The target is the flagellar protein FliT from Hydrogenovibrio.

Target sequence: MDNQVVQCLHHSKLMLMHAENQEWEEFIELHPVWEDEIGKCFVGITPQEDAEALASILVELIADVDKIQGLIKSRMSEIENNFSRVIQQQKAMNSYLK

Starting binder sequence: MSESEEKRLDIFFIEVAGRMDDALERFFDDAEEQFGPDNPELKEVIEYYKGRLDGNKEQSERVLKLLEA

Structure prediction before any mutation:
């Protein structure tokens, strides 16, 4: 139980490593475990946990999640740019042909 | 990897990013309920994370529409 937030931090570090190495199947397998662990931290079993220690762990957890999301955001920006370019090319072609 | 498999993977990772944000949002709401919204150790961490949520979700929604079209 006192391991719940630490275990979630451990899995977020593994997920980040998998994303950085493009090991997507391993990443996909870990995410539901991570999500389940986060959902259980406060289900009535850690009401007296030290807030300072918790905040320290959460800072690390957020940093790992931010890095994962940065990789995904870079991919999202690439997708948006590619579709924007294709859509503009398609509009130009349609105008020309009409 | 095929173009179809790449597209499914991109959609899945965007959804995963959203689920991670949702899970942490609920977690921080629970932490505020348990420790109080003005807890000095947690307040800045929670405010930092919540300040990033709206921008992330807007981009994810735009990209998902493009991929599903």
């Amino acid at each position: 139980m006192d391991n719940q937030v630490v275990q979630c931090l451990h899995h977020s570090k593994l997920m980040l490593m998998h994303a950085e190495n493009q090991e997507w199947e391993e990443f996909i397998e870990l995410h539901p475990v991570w999500e389940d662990e986060i959902g259980k931290c406060f289900v009535g079993i850690t009401p007296q946990e030290d807030a300072e220690a918790l905040a320290s762990i959460l800072v690390e957890l957020i940093a790992d999640v931010d890095k994962i999301q940065g990789l995904i955001k870079s991919r999202m920006s690439e997708i948006e740019n590619n579709f924007s370019r294709v859509i503009q090319q398609q509009k130009a072609m349609n105008s020309y042909l009409k | 990897m095929s173009e179809s498999e790449e597209k499914r993977l991109d959609i899945f990772f965007i959804e995963v990013a959203g689920r991670m944000d949702d899970a942490l949002e609920r977690f921080f709401d629970d932490a505020e309920e348990q420790f109080g919204p003005d807890n000095p150790e947690l307040k800045e961490v929670i405010e930092y994370y919540k300040g990033r949520l709206d921008g992330n979700k807007e981009q994810s929604e735009r990209v998902l529409k493009l991929l599903e079209a």

All structures and binding effects described here are predicted by computation rather than measured in a laboratory.

Q: Following mutation of binder arginine 19 to tyrosine, how does predicted binding compare with the reference, the best design so far (here, the starting binder)?

A: The variant is predicted to bind comparably, so the reference stays. Arg19, on the binder's first helix, rests against target Glu35, while tyrosine only grazes target His31 and Glu35. The arginine contact appears to contribute little.

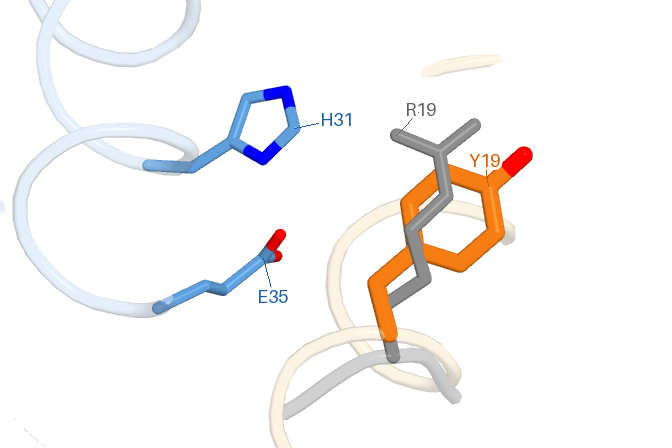
Arginine 19 to tyrosine beside target His31 and Glu35, with the old side chain gray, the new one orange and target residues blue. Throughout, dashed lines are the polar contacts of just the one model drawn; the text counts only contacts that most of the models share.

Q: Is predicted binding preserved in the methionine 20 to phenylalanine variant?

A: Preserved and improved in the model, making this the reference. Binder Met20, on the first helix, lies among target Met15, Trp34, Val65 and Ile68. Phenylalanine keeps these partners, adds target His31 and Ile72, and makes a backbone hydrogen bond to His31. A broad, rigid ring probably fills this largely hydrophobic pocket better than a slender, flexible chain.

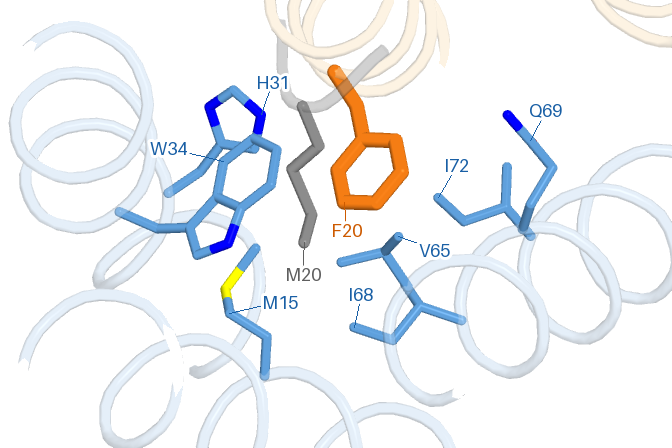
Methionine 20 to phenylalanine among target Met15, His31, Trp34, Val65, Ile68 and Ile72.

Q: Indicate whether methionine 1 to tyrosine raises, lowers or preserves predicted binding.

A: It preserves predicted binding, and the reference is unchanged. At the binder's amino terminus, Met1 brushes target Glu25, and tyrosine turns that into a hydrogen bond. Elsewhere, binder Gln34 leaves target Phe42, and binder Asn56 loses its hydrogen bond to target Lys73. The gain and losses may cancel.

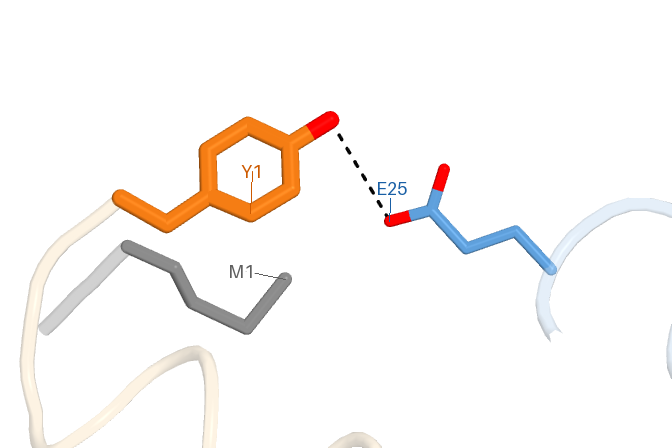
Methionine 1 to tyrosine beside target Glu25.

Q: Following valine 16 to threonine and glycine 55 to glutamate, how does the binder compare with the reference?

A: It is predicted to bind better, and both mutations carry forward. On the first helix, binder Thr16 keeps valine's contacts with target Ile28 and His31 and adds target Phe27. Binder position 55, on the second helix, has no lasting target contact before or after, though glutamate may steady the helix better than flexible glycine. Neither mutation can be credited alone.

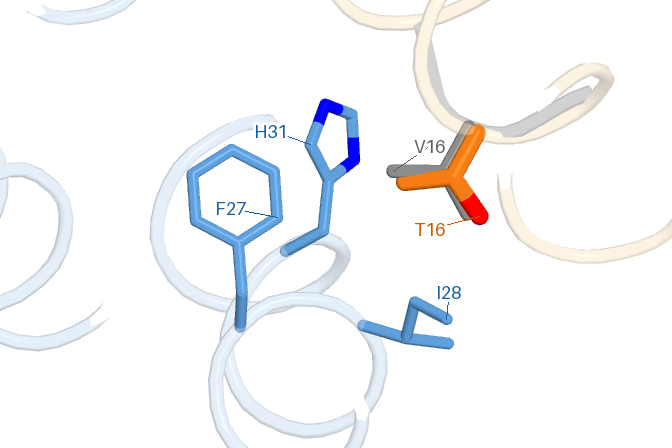
Valine 16 to threonine beside target Phe27, Ile28 and His31.

Q: Is predicted binding preserved in the alanine 23 to valine variant?

A: Yes, it is essentially preserved in the model, and the reference stays. Binder Ala23, on the first helix, touches target Trp34, and valine also reaches target Glu35 and Ile38. However, binder Arg19 loses its salt bridge to that glutamate, which may offset the extra packing.

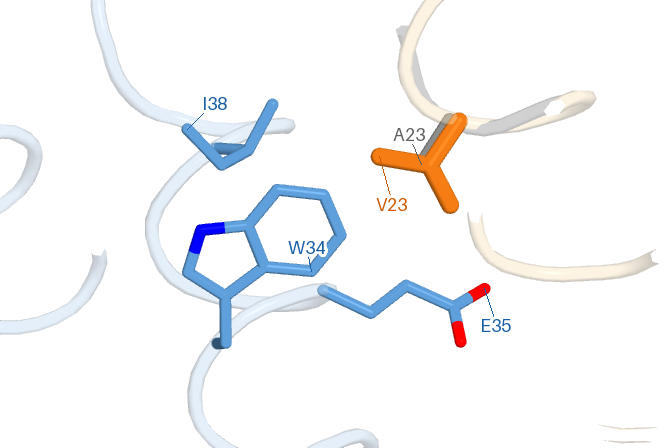
Alanine 23 to valine beside target Trp34, Glu35 and Ile38.

Q: Indicate whether phenylalanine 35 to leucine, together with alanine 69 to serine, raises, lowers or preserves predicted binding.

A: The pair raises predicted binding and joins the reference. At the end of the first helix, binder Phe35 contacts target Phe42, Leu54 and Leu58, whereas leucine retains only Leu54. The binder's last residue makes no stable target contact as alanine or serine. The contacts do not explain this gain.

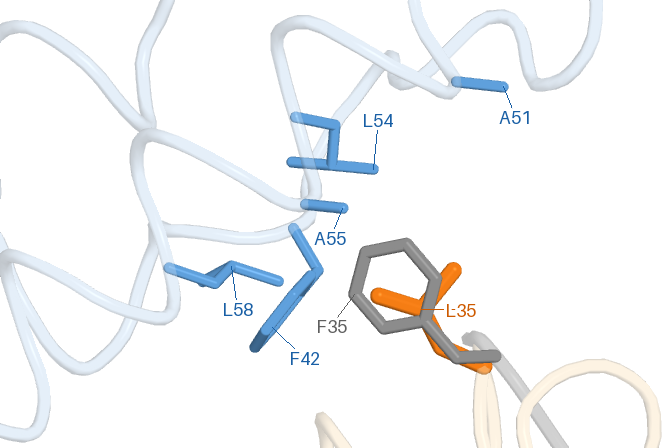
Phenylalanine 35 to leucine near target Phe42, Ala51, Leu54, Ala55 and Leu58.

Q: Following leucine 24 to phenylalanine, how does the binder compare with the reference?

A: It is predicted to bind worse, so leucine stays. Both side chains reach from the first helix to target Val65 and Gln69, so the ring adds bulk without finding new partners. The contacts give no clear cause, though leucine may fit this surface more easily.

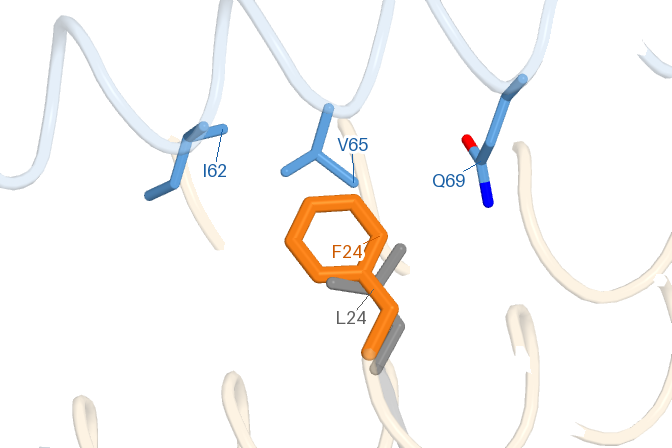
Leucine 24 to phenylalanine near target Ile62, Val65 and Gln69.

Q: Is predicted binding preserved in the variant combining arginine 26 to phenylalanine with phenylalanine 28 to isoleucine?

A: No, predicted binding is reduced, and neither first-helix mutation is kept. Binder Arg26 forms a salt bridge with target Glu35, while phenylalanine there finds no steady partner. Binder Ile28 still touches target Ile62, but binder Tyr49 moves from that residue to target Gln69. Thinner packing around Ile62 may matter, although the mutations' effects cannot be separated.

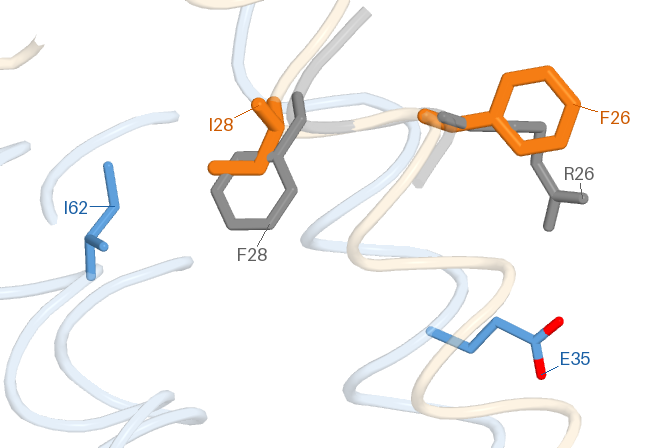
Arginine 26 to phenylalanine and phenylalanine 28 to isoleucine, with target Glu35 and Ile62.

Q: Indicate whether phenylalanine 20 to serine, with valine 63 to tyrosine, raises, lowers or preserves predicted binding.

A: Predicted binding falls sharply, and the reference stands. Binder Ser20 touches only target His31, giving up the ring's contacts with target Met15, Trp34, Val65, Ile68, Gln69 and Ile72. On the second helix, binder Tyr63 keeps target Met76 and Glu80 but trades Ile79 for Phe83. The emptied hydrophobic pocket is the likelier cause, though tyrosine may contribute.

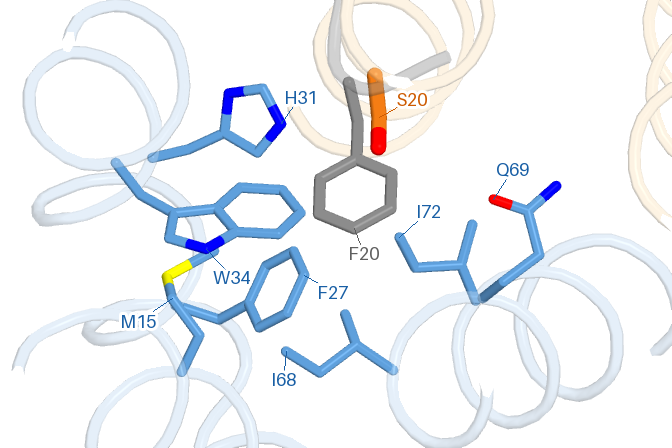
Phenylalanine 20 to serine among target Met15, His31, Trp34, Ile68 and Ile72.

Q: Following phenylalanine 13 to tyrosine and alanine 23 to glutamine, how does the binder compare with the reference?

A: It is predicted to bind far worse and is set aside. On the first helix, binder Tyr13 keeps target Trp24 and Ile79 and gains Ile28, but loses Ile72, Arg75 and Met76. Its hydroxyl may be poorly suited to this mostly nonpolar site. Binder Gln23 adds contacts with target Glu35 and Ile38, including a hydrogen bond to the Glu35 backbone, yet its bulk could also disturb the fit.

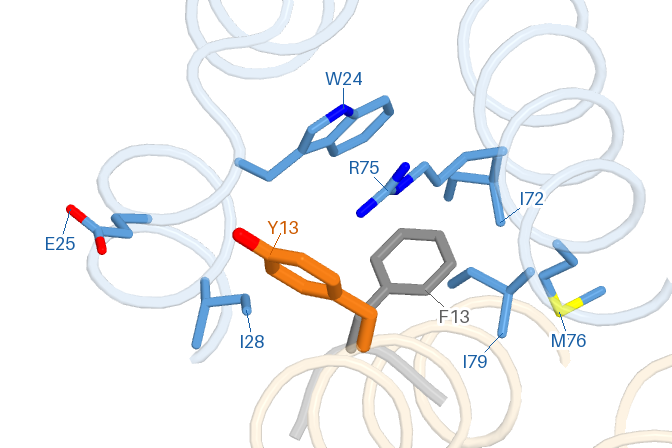
Phenylalanine 13 to tyrosine among target Trp24, Ile28, Ile72, Arg75, Met76 and Ile79.

Q: Is predicted binding preserved in the aspartate 30 to glutamate variant?

A: Yes, modelled binding is about the same, and the reference keeps aspartate. Both acids lie against target Phe42 from late in the first helix. With charge and partner unchanged, the extra length seems unimportant.

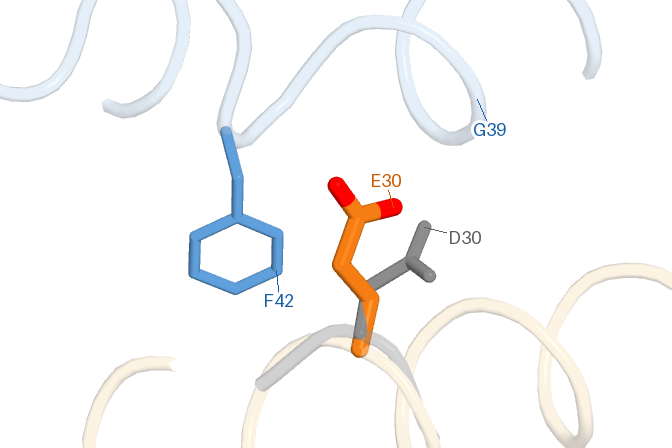
Aspartate 30 to glutamate near target Gly39 and Phe42.

Q: Indicate whether phenylalanine 28 to asparagine, with alanine 31 to glutamate, raises, lowers or preserves predicted binding.

A: The pair lowers predicted binding and is dropped. Binder Asn28 lacks the ring's contact with target Ile62, and binder Tyr49 leaves that residue too. One turn along, binder Glu31 keeps alanine's contact with target Phe42 and adds Leu58, placing a charge against hydrophobic side chains. Either uncovering Ile62 or partly burying that charge could be costly.

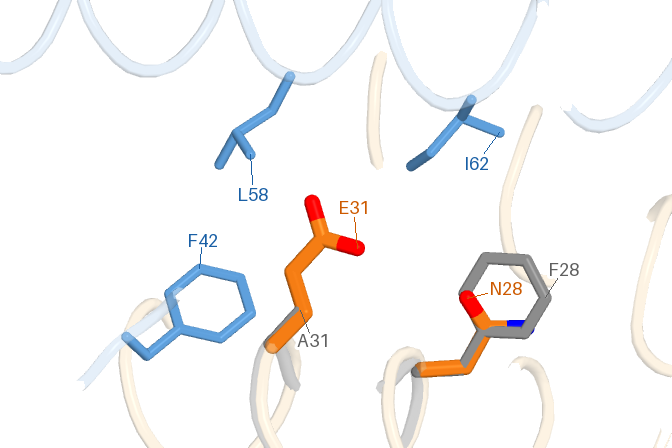
Phenylalanine 28 to asparagine and alanine 31 to glutamate, with target Phe42, Leu58 and Ile62.

Q: Following threonine 16 to lysine and phenylalanine 28 to glutamate, how does the binder compare with the reference?

A: It is predicted to bind much worse, leaving the reference in place. Binder Lys16 stays against target His31 and makes a backbone hydrogen bond to it, but loses target Phe27 and Ile28. Binder Glu28 scarcely reaches target Ile62. Both mutations put a charge where the target offers nonpolar surface, which plausibly accounts for their joint effect.

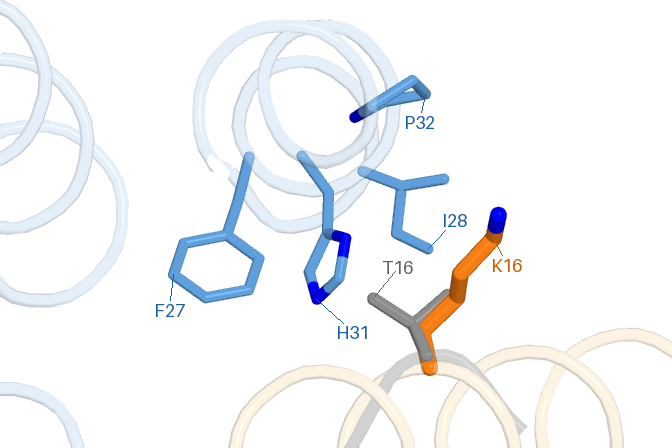
Threonine 16 to lysine near target Phe27, Ile28, His31 and Pro32.

Q: Is predicted binding preserved with arginine 52 to glycine, asparagine 56 to arginine, serine 60 to isoleucine and leucine 66 to methionine?

A: No, computed binding is reduced, and this second-helix variant is discarded. Binder Gly52 loses the salt bridge to target Asp66. Binder Arg56 leaves target Lys73 for Ile72 and a hydrogen bond to the Gln69 backbone. Binder Ile60 firms up a faint contact with target Met76 as binder Val63 loses its own, while binder Met66 keeps target Glu80 and Phe83. The missing salt bridge and a helix-loosening glycine may outweigh the gains.

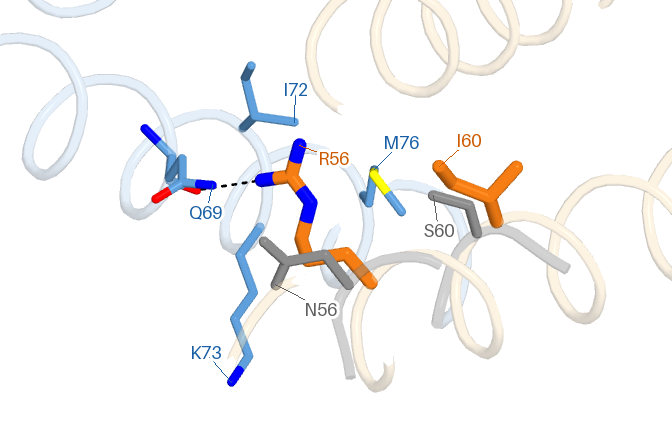
Asparagine 56 to arginine and serine 60 to isoleucine, with target Gln69, Ile72, Lys73 and Met76.

Q: Indicate whether combining phenylalanine 20 to tyrosine, aspartate 21 to glutamate, alanine 23 to glycine and leucine 24 to methionine raises, lowers or preserves predicted binding.

A: It lowers predicted binding, and the reference holds. Binder Tyr20 remains in the pocket but loses target Val65, Gln69 and nothing else. Binder Glu21 lacks aspartate's hydrogen bond to target Gln69, and binder Gly23 hardly meets target Trp34. Binder Met24 keeps target Val65 and exchanges Gln69 for Trp34. A buried hydroxyl, the lost hydrogen bond and a more flexible helix are all possible causes.

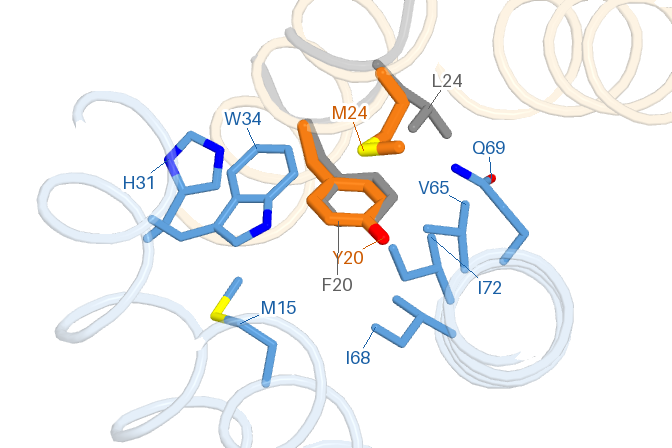
Phenylalanine 20 to tyrosine and leucine 24 to methionine among target Met15, His31, Trp34, Val65 and Gln69.

Q: Following arginine 26 to lysine, how does the binder compare with the reference?

A: It is predicted to bind comparably, and arginine stays. Binder Lys26 exchanges the salt bridge with target Glu35 for a hydrogen bond to the backbone of target Gly39. That salt bridge therefore appears replaceable.

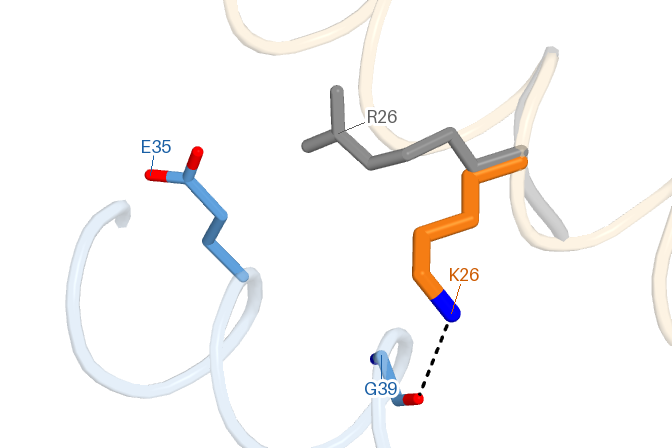
Arginine 26 to lysine near target Glu35 and Gly39.

Q: Is predicted binding preserved with aspartate 10 to isoleucine, phenylalanine 13 to tryptophan, phenylalanine 27 to threonine and leucine 66 to methionine?

A: Preserved and improved in the prediction, so all four enter the reference. On the first helix, binder Ile10 gives up a salt bridge with target Arg75, keeps Ile79 and adds Glu80. Binder Trp13 retains target Trp24, Ile72, Arg75 and Met76, losing Ile79 but gaining Phe27 and Ile28. Binder Thr27 keeps target Ile38 and Phe42 while releasing Cys41, Leu58 and Leu61. Binder Met66 leaves target Phe83 and only skims Glu80.

The whole binder also shifts: its Glu6 reaches target Phe83, its Leu24 reaches target Ile62, and its Thr16 loses its packing. The larger ring at 13 and nonpolar side chain at 10 may suit this hydrophobic stretch, but no mutation's contribution is isolated.

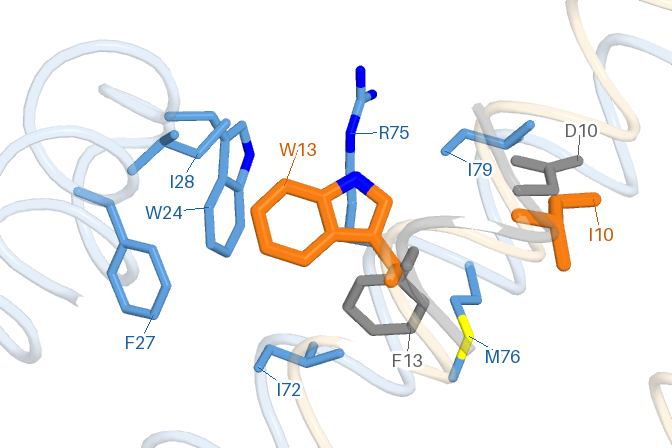
Phenylalanine 13 to tryptophan and aspartate 10 to isoleucine near target Trp24, Phe27, Ile28, Arg75 and Ile79, with the old binder laid onto the new pose.

Q: Indicate whether glutamine 34 to leucine, with arginine 52 to lysine, raises, lowers or preserves predicted binding.

A: The pair preserves predicted binding and is not carried forward. Near the end of the first helix, binder position 34 switches from target Ile45 to Phe42. Binder Lys52 keeps the salt bridge to target Asp66 without arginine's close approach to the positively charged target Lys73. Either basic side chain seems adequate.

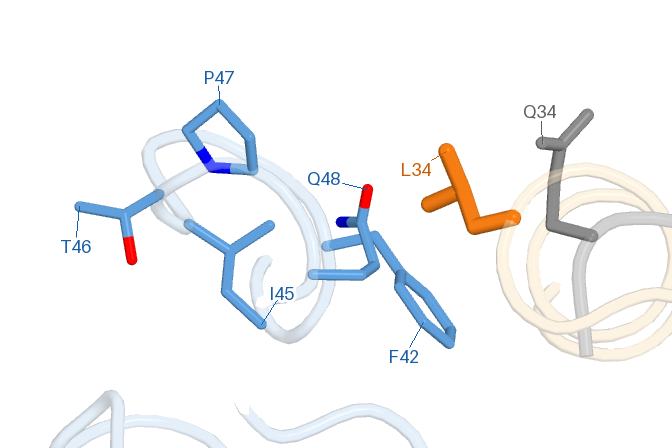
Glutamine 34 to leucine near target Phe42, Ile45, Thr46, Pro47 and Gln48.

Q: Following isoleucine 14 to leucine, threonine 16 to serine, valine 45 to leucine and tyrosine 49 to proline, how does the binder compare with the reference?

A: It is predicted to bind far worse and is not kept. In the reference, binder Ile14 touches target Met76 and binder Thr16 makes only glancing contacts. From the second helix, binder Val45 and Tyr49 cover target Ile62, with the tyrosine also meeting target Asp66. The variant cannot be placed reliably, so its contacts are unknown. Helix-breaking proline is a plausible cause, though the other mutations may contribute.

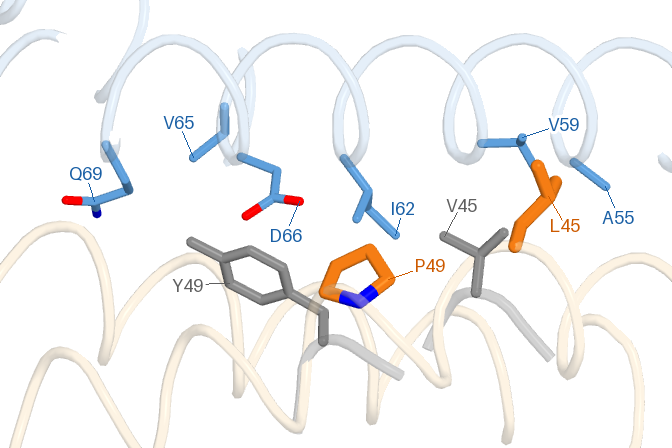
Tyrosine 49 to proline and valine 45 to leucine near target Val59, Ile62 and Asp66, with the variant laid onto the reference's pose.

The best design overall is the reference completed by the mutations at positions 10, 13, 27 and 66. It also carries Thr16, Phe20, Leu35, Glu55 and Ser69. It is predicted to bind far better than the starting binder, and its interface is modelled with confidence.

Final binder sequence: MSESEEKRLIIFWIETAGRFDDALERTFDDAEEQLGPDNPELKEVIEYYKGRLDENKEQSERVLKMLES

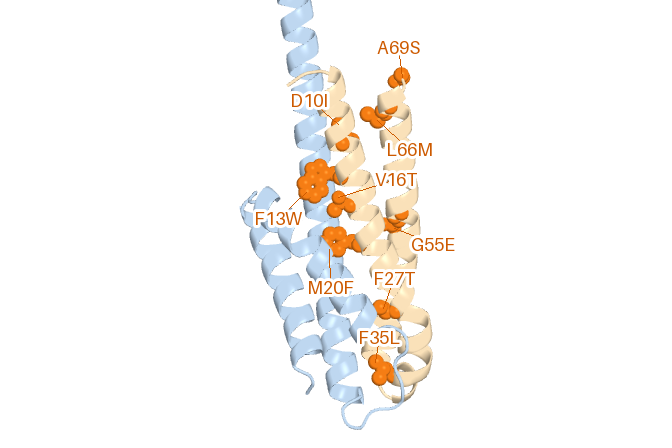
The final complex, with the target pale blue, the binder pale orange and side chains that differ from the start as orange spheres.

The predictions favor a binder whose first helix presents large aromatic side chains to FliT's hydrophobic surface. Best supported is binder Phe20, in the pocket around target Met15, His31, Trp34, Val65, Ile68 and Ile72. Binder Trp13, favored as part of a group of mutations, fills the neighboring site between target Trp24 and Met76. Farther along, binder Leu24, Phe28, Val45 and Tyr49 give target Ile62 hydrophobic cover, and leucine suffices at binder position 35. Polar contacts flank this core, with binder Asp21 hydrogen bonding to target Gln69 and a basic residue at binder position 52 pairing with target Asp66.

Binder positions 1, 19, 30 and 34 tolerate the substitutions tried, as does 26 with lysine. The predictions disfavor phenylalanine at 24 and, on evidence from combined mutations, serine at 20, tyrosine at 13 or 20, smaller or polar residues at 28, charges at 16 or 31, and new glycine or proline within the helices.